# Reading an antibody interface, one side chain at a time

The target is an RNA-binding protein from a Betaproteobacteria bacterium, or possibly one domain of it: MIKLDLAHLSREDLENAVMERCSQFGSVSQVVIVQDSANYTFALAAVEMSTAAEKMAVLRNLGDSLVDDTVVIRIEQQ

The starting antibody Fv is: VH: QVQLQQPGTDLVKPGASVKLSCKASGYTFTIWIIHWVKQRPGQGLEWIGNIEPLDGNTNQNEKFKNKATLTVDKSSSTAYMHLSSLTSEDSAVYYCAILIVDADYWGQGTTLTVSS VL: DIVMTQSQKFMSTSVGDRVSVTCKASQNIDNVLAWYQQKPGQSPKALIYSASSRYSGVPDRFTGSGSGTDFTLTISDVQSEDLTEYFCEQAYSKPLTFGGGTKLEIK

This is the structural model for those sequences.
Amino acid sequence: MIKLDLAHLSREDLENAVMERCSQFGSVSQVVIVQDSANYTFALAAVEMSTAAEKMAVLRNLGDSLVDDTVVIRIEQQ
Amino acid sequence: QVQLQQPGTDLVKPGASVKLSCKASGYTFTIWIIHWVKQRPGQGLEWIGNIEPLDGNTNQNEKFKNKATLTVDKSSSTAYMHLSSLTSEDSAVYYCAILIVDADYWGQGTTLTVSS
Amino acid sequence: DIVMTQSQKFMSTSVGDRVSVTCKASQNIDNVLAWYQQKPGQSPKALIYSASSRYSGVPDRFTGSGSGTDFTLTISDVQSEDLTEYFCEQAYSKPLTFGGGTKLEIK
Repeated sequence: MIKLDLAHLSREDLENAVMERCSQFGSVSQVVIVQDSANYTFALAAVEMSTAAEKMAVLRNLGDSLVDDTVVIRIEQQ
Repeated sequence: QVQLQQPGTDLVKPGASVKLSCKASGYTFTIWIIHWVKQRPGQGLEWIGNIEPLDGNTNQNEKFKNKATLTVDKSSSTAYMHLSSLTSEDSAVYYCAILIVDADYWGQGTTLTVSS
Repeated sequence: DIVMTQSQKFMSTSVGDRVSVTCKASQNIDNVLAWYQQKPGQSPKALIYSASSRYSGVPDRFTGSGSGTDFTLTISDVQSEDLTEYFCEQAYSKPLTFGGGTKLEIK
């Protein structure tokens, strides 16, 4: 789970922020915002890492779950 | 070398509060997330939560939401865990840890004894 | 929460033997499982990640296997320093949860 300013950040800004946070664990292949709330209370980011070791490190630190081999990170309003 | 330094023991009375420390050295403090883990014989290991030192963001196990508060002091490169309303069930070894690719770094653990 | 079960709390073995420690998840966790070793009075040490991959510096006699719900840590050619405690951890979903541990003892 990550806290970001959902009310003011664009989708692209959210994706870049999540990518930056995940980069401490290795090479990030992709970040996509796959769900957000209409009232800006939460969003879900799908994150792909380059290796299984990096994926497990993201899961242990920031990730909320694994869905279809992709790390899902919940974003909550700061 | 990466090191996480924790006090070895702490003895406290029921109903009190305690602030456990984890002093980091050998790396840039803000780059890695710090986890806290509770270890009791017979209860196994329990993940309490983690904290991102850069901005203070936390992820906590719901079980510990009202028991533990995680903070950091960037100027001293120290993570803290505040435990409130202590009972005998809080007697345990508490570890801080860094869990990254290819490496785990663990503190030595603090043995907390809650005794009347 | 995902419950991780190590059904044997103690196992007896001898130096030079092969021993297998098991871990069962209460639901599918794919391969998102780690194994730890812990010696008395010491902090945990990571051995295996992603069910079967060894951390750097971990001897080849430690092998991990399994996926889904059933996982095994196998120690071939057991050494005297291996006679200690082992536990699993899942990182498939939060909260992170651990097995109760298995202590290897001399037979």

The site spans helical residues E20, R21, Q24 and F25, a helical stretch from A52 to L62, and the largely strand segments M1–K3 and G63–L66. Antibody residues carry H: for the heavy chain or L: for the light, numbered sequentially along each; target residues have no prefix. Every structure and binding effect here is computed rather than measured.

## Step 1

Q: What does H:L54K, in CDR-H2, do to the starting design?

A: Predicted affinity rises sharply, making this the running best. Neither side chain holds a steady target contact, so contacts do not explain the gain. A longer-range effect of the positive charge is possible.

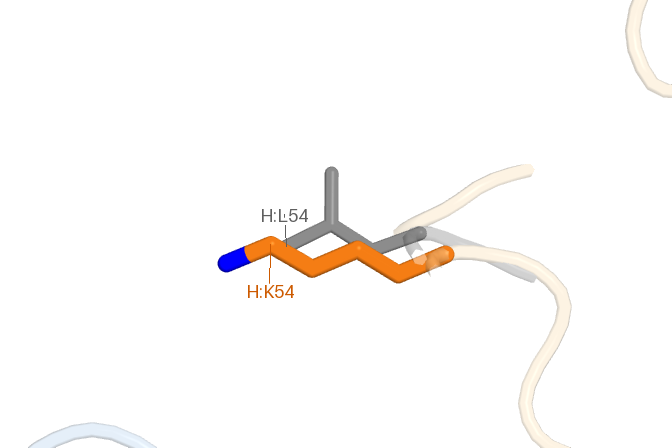
H:L54K, with the old side chain gray and the new one orange; target residues, blue in these close-ups, are too distant to appear. In every panel, a dashed line is a polar contact in that particular model; the text follows the consensus of the predictions, so the two can differ.

## Step 2

Q: Can CDR-L3 accommodate L:L96Y?

A: Computed binding drops steeply, and the change is discarded. Leucine lightly touches R60, whereas the tyrosine variant cannot be placed reliably on the target. The ring may be too large for this space.

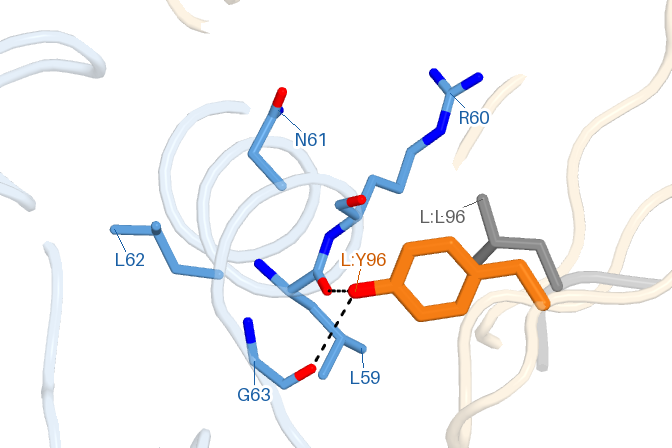
L:L96Y beside target residues L59 through G63.

## Step 3

Q: How does H:V101F fare in CDR-H3?

A: It is predicted to be severely damaging, so valine stays. Valine packs against F25, A53 and E54; with phenylalanine, the binding arrangement becomes uncertain. A snug fit could leave no room for more hydrophobic bulk.

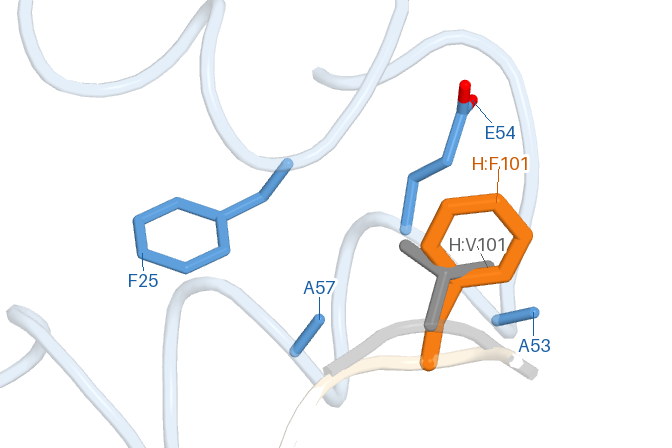
H:V101F with F25, A53, E54 and A57.

## Step 4

Q: What about H:D104W, in the same loop?

A: Predicted affinity falls a long way, and aspartate is kept. It forms a salt bridge with R60, while tryptophan yields no trustworthy complex. Lost charge and added bulk could both contribute.

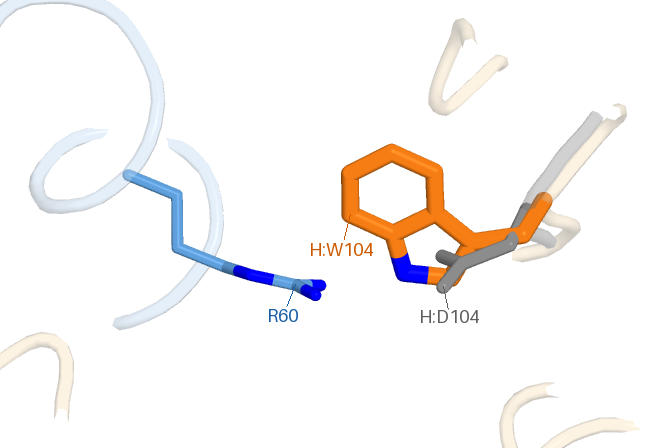
H:D104W near R60, with the variant laid onto the earlier design's pose.

## Step 5

Q: What follows from L:S50E in CDR-L2?

A: Computed binding goes down, so serine remains. Serine grazes A52, A53 and M56; glutamate packs on A52 and gains a salt bridge with K55. The new contacts do not explain the loss, though stripping water from a charge may cost more than the bridge repays.

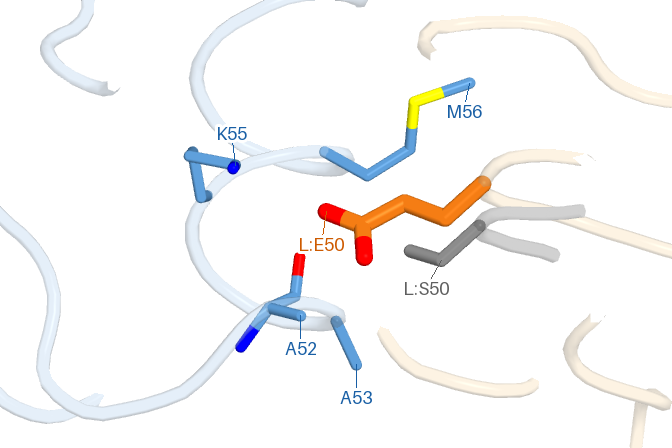
L:S50E with A52, A53, K55 and M56.

## Step 6

Q: How does CDR-H3 respond to H:L99K?

A: Predicted affinity falls sharply, and the running best stands. Leucine packs on R60 and hydrogen-bonds to N61 through its own backbone. The lysine variant has no dependable binding geometry, plausibly because it puts a positive charge beside an arginine.

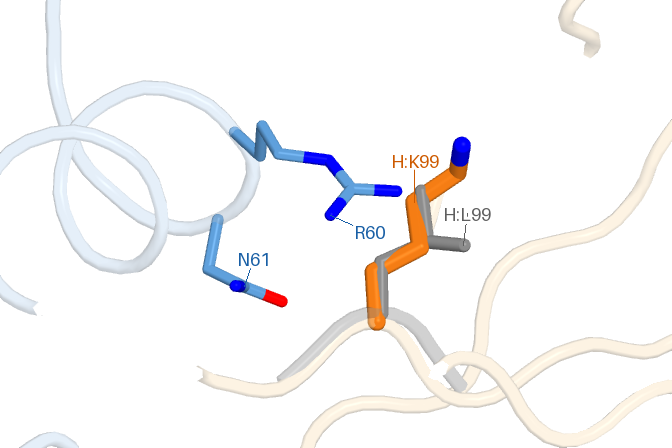
H:L99K beside R60 and N61.

## Step 7

Q: What happens with H:E52W in CDR-H2?

A: The change is predicted to be advantageous and joins H:L54K in the running best. Glutamate's salt bridge with R21 gives way to tryptophan packing on E20 and R21. H:W32 and H:I33 now pack on Q24, and the H:I33 backbone hydrogen-bonds to it.

Backbone-directed hydrogen bonds disappear between H:N57 and M1, L:Y92 and L66, and L:K94 and D64. The broad ring and the closer hold on the helix apparently outweigh these losses.

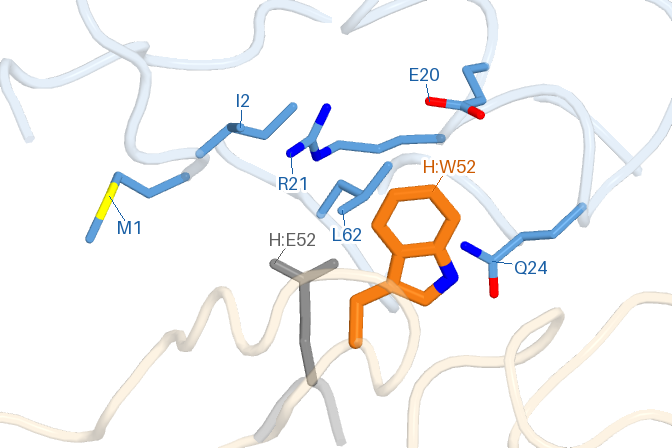
H:E52W with nearby target residues, including E20, R21 and Q24.

## Step 8

Q: Does L:S50A matter in CDR-L2?

A: It is predicted to be tolerated, with essentially unchanged binding, and is not adopted. Both residues just brush M56, suggesting that the serine hydroxyl contributes little. Elsewhere, L:Y36 loses its hydrogen bond to R60 without evident cost.

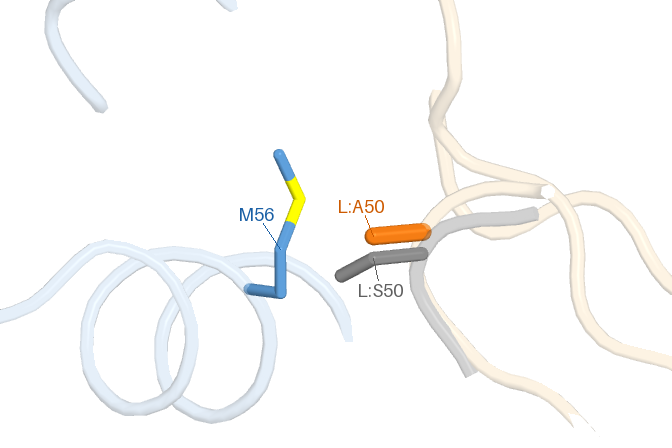
L:S50A next to M56.

## Step 9

Q: What is the effect of L:E89Q in CDR-L3?

A: Predicted affinity falls, so glutamate stays. Its salt bridge with R60 dwindles to a faint contact with glutamine. Because the two side chains are nearly the same shape, the negative charge is probably what counts.

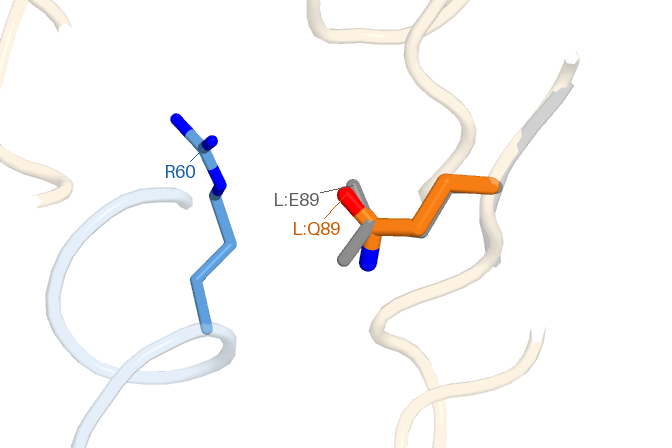
L:E89Q beside R60.

## Step 10

Q: How does H:W52F compare in CDR-H2?

A: Computed binding goes down steeply, and tryptophan is retained. Phenylalanine packs on R21 but no longer on E20, and H:W32 and H:I33 release Q24. New L66 contacts from L:D30 and L:Y92 do not compensate. The smaller ring seems unable to support the same hold on the helix.

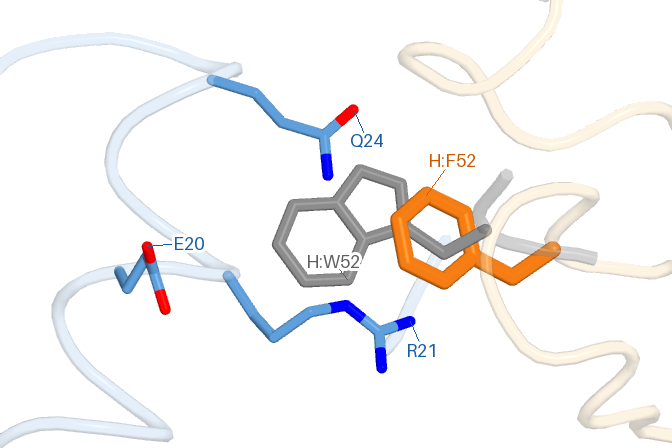
H:W52F with E20, R21 and Q24.

## Step 11

Q: Where does H:I100P, in CDR-H3, lead?

A: To a large fall in predicted affinity, so it is set aside. Isoleucine packs on F25; proline makes no lasting contact. H:V101 gains A57, but H:W32 leaves Q24, H:K54 stops packing on E20, and L:K94 loses a hydrogen bond to the R60 backbone. Proline's constrained backbone may reshape the loop and shift the interface.

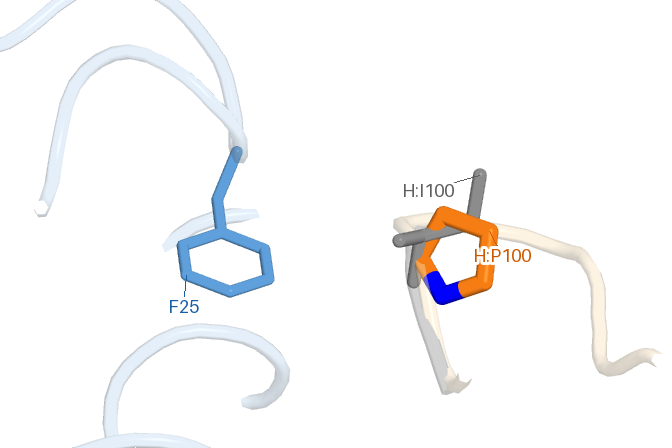
H:I100P near F25.

## Step 12

Q: What does H:V101R bring to CDR-H3?

A: Computed binding plunges, and valine remains. Its packing on F25, A53 and E54 gives way to a complex that cannot be modelled with confidence. Arginine might pair with E54 in principle, but it and phenylalanine are both much larger than valine, pointing to a size limit.

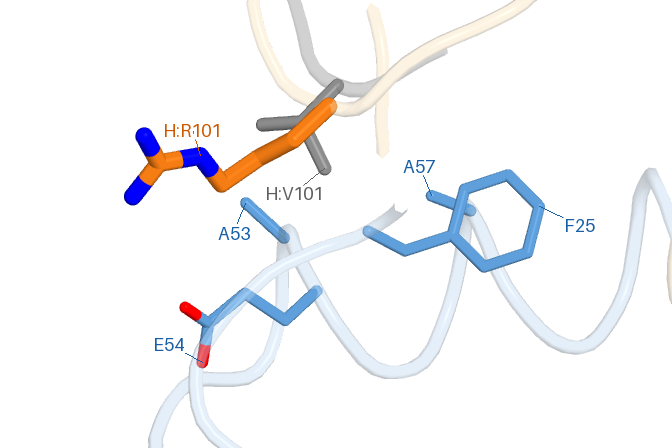
H:V101R with F25, A53, E54 and A57.

## Step 13

Q: What comes of H:I31R in CDR-H1?

A: Predicted affinity rises, and the running best takes on the change. Both side chains only skim Q24, although H:W52 now packs on that residue. The gain may be indirect, since arginine's own contact does not account for it.

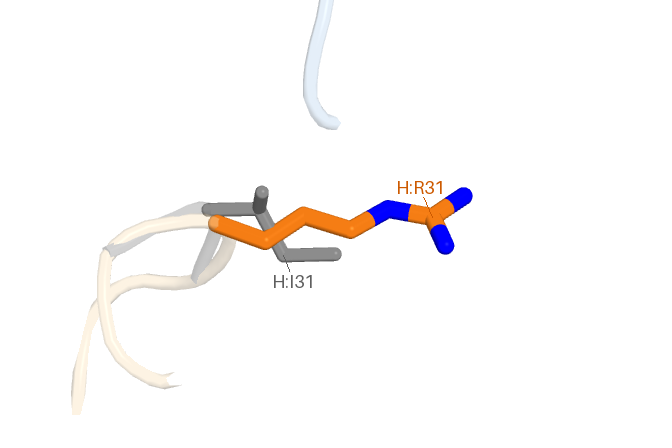
H:I31R, with no target residue close enough to be drawn.

## Step 14

Q: Does the extra methylene of H:N50Q matter in CDR-H2?

A: It is predicted to be highly damaging, so asparagine is kept. Both amides hydrogen-bond to the N61 backbone, but H:N59 and L:K94 lose their bonds to the backbones of M1 and L59, respectively. The longer side chain may keep its own bond by pushing its surroundings out of register.

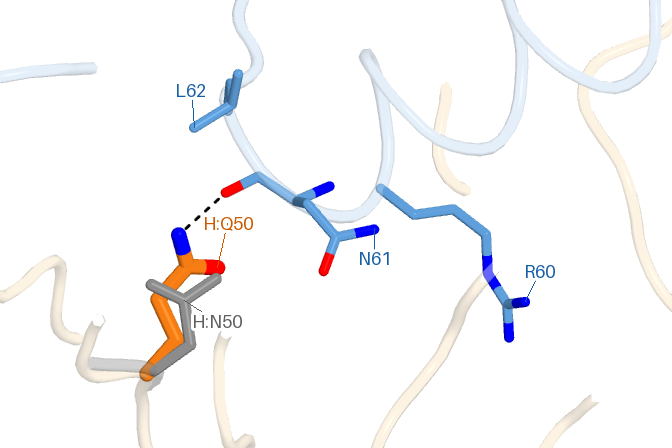
H:N50Q with R60, N61 and L62.

## Step 15

Q: And H:W52Y, in the same loop?

A: Computed binding goes down, leaving tryptophan in place. Tyrosine still packs on R21 and Q24, but replaces packing on E20 with a hydrogen bond. As with phenylalanine, a single ring appears to offer less than tryptophan's wider face.

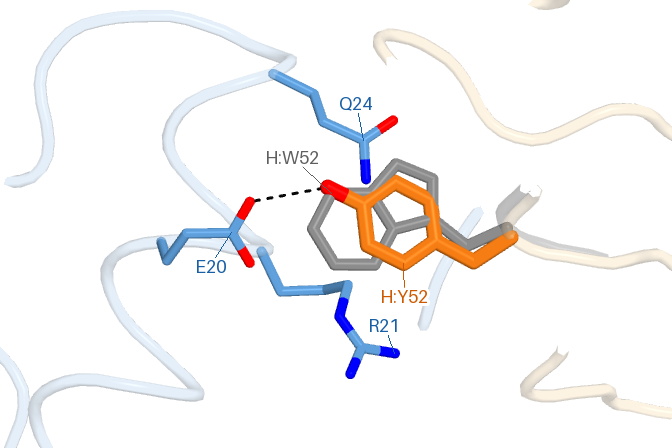
H:W52Y with E20, R21 and Q24.

## Step 16

Q: How does H:D55H perform in CDR-H2?

A: Predicted affinity falls heavily, and the change is dropped. Aspartate's salt bridge with R21 becomes a hydrogen bond and packing. H:I33 loses Q24, and H:W52 loses E20 while gaining L62; new hydrogen bonds to the M1 and L66 backbones do not make up the difference. The charged pair may help position this loop.

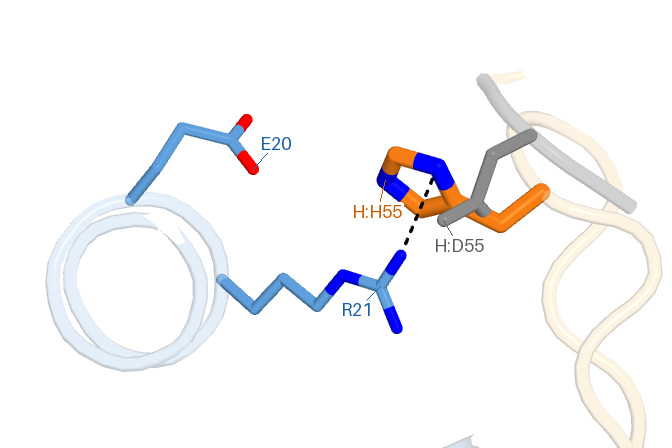
H:D55H beside E20 and R21.

## Step 17

Q: What if the change is H:D55E instead?

A: This is predicted to be strongly damaging too, so aspartate stays. Glutamate preserves the R21 salt bridge but brings its charge close to the similarly charged E20, and H:N57 stops packing on K3. The position seems to need both negative charge and short reach.

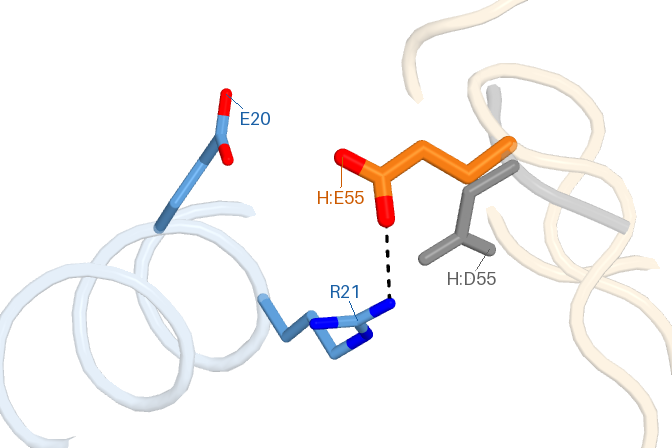
H:D55E beside E20 and R21.

## Step 18

Q: What does the reversion H:K54L do in CDR-H2?

A: Computed binding goes down, and lysine is retained. In the running best it forms a salt bridge with E20, which leucine hardly reaches. That pairing probably helps now, although no such steady contact is seen in step 1.

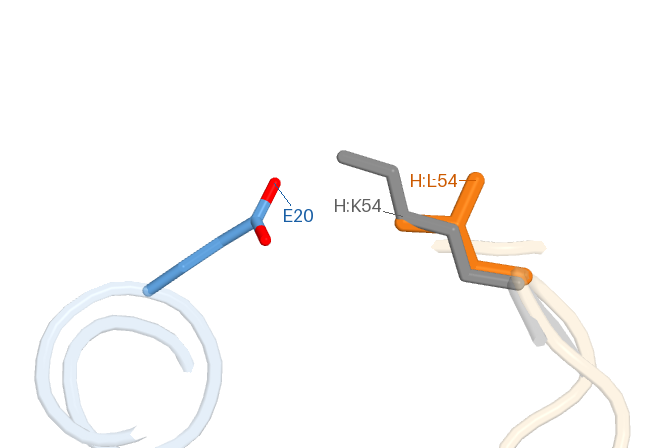
H:K54L near E20.

## The overall best

The design from step 13 carries H:I31R, H:E52W and H:L54K, with the light chain unchanged. Its interface is confidently modelled, and its predicted affinity is far above that of the start.

Its sequences are: VH: QVQLQQPGTDLVKPGASVKLSCKASGYTFTRWIIHWVKQRPGQGLEWIGNIWPKDGNTNQNEKFKNKATLTVDKSSSTAYMHLSSLTSEDSAVYYCAILIVDADYWGQGTTLTVSS VL: DIVMTQSQKFMSTSVGDRVSVTCKASQNIDNVLAWYQQKPGQSPKALIYSASSRYSGVPDRFTGSGSGTDFTLTISDVQSEDLTEYFCEQAYSKPLTFGGGTKLEIK

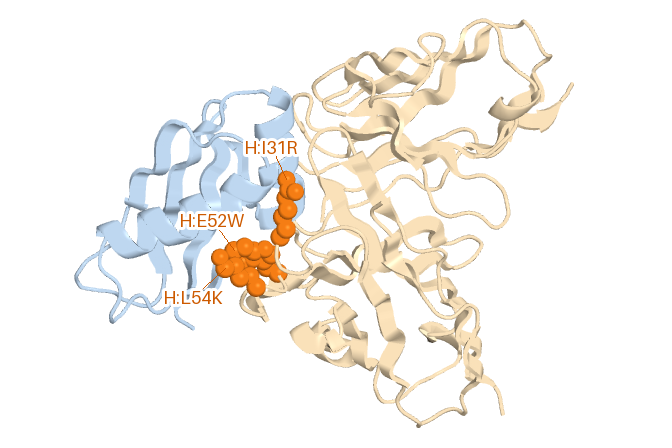
The whole final complex, with the target pale blue, the binder pale orange and the side chains that differ from the start as orange spheres.

## What this target wants

Around R60 and N61, the predictions favor a negative charge at L:E89 and leucines at H:L99 and L:L96, with H:H35 and the short amide of H:N50 hydrogen-bonding to N61. They also favor keeping H:D104, although its early salt bridge with R60 is not among the final contacts.

Along E20, R21 and Q24, they favor a broad ring at H:W52, a positive H:K54 facing E20 and a short, negative H:D55 facing R21. H:R31 is preferred to isoleucine for less clear reasons. Near F25, branched aliphatic side chains suit H:I100 and H:V101.

The modelled results argue against bulky replacements at H:V101, H:D104 and L:L96, lysine at H:L99, proline at H:I100, and lengthening H:N50 or H:D55. L:S50 tolerates alanine but not glutamate, a reminder that a new salt bridge need not improve predicted binding.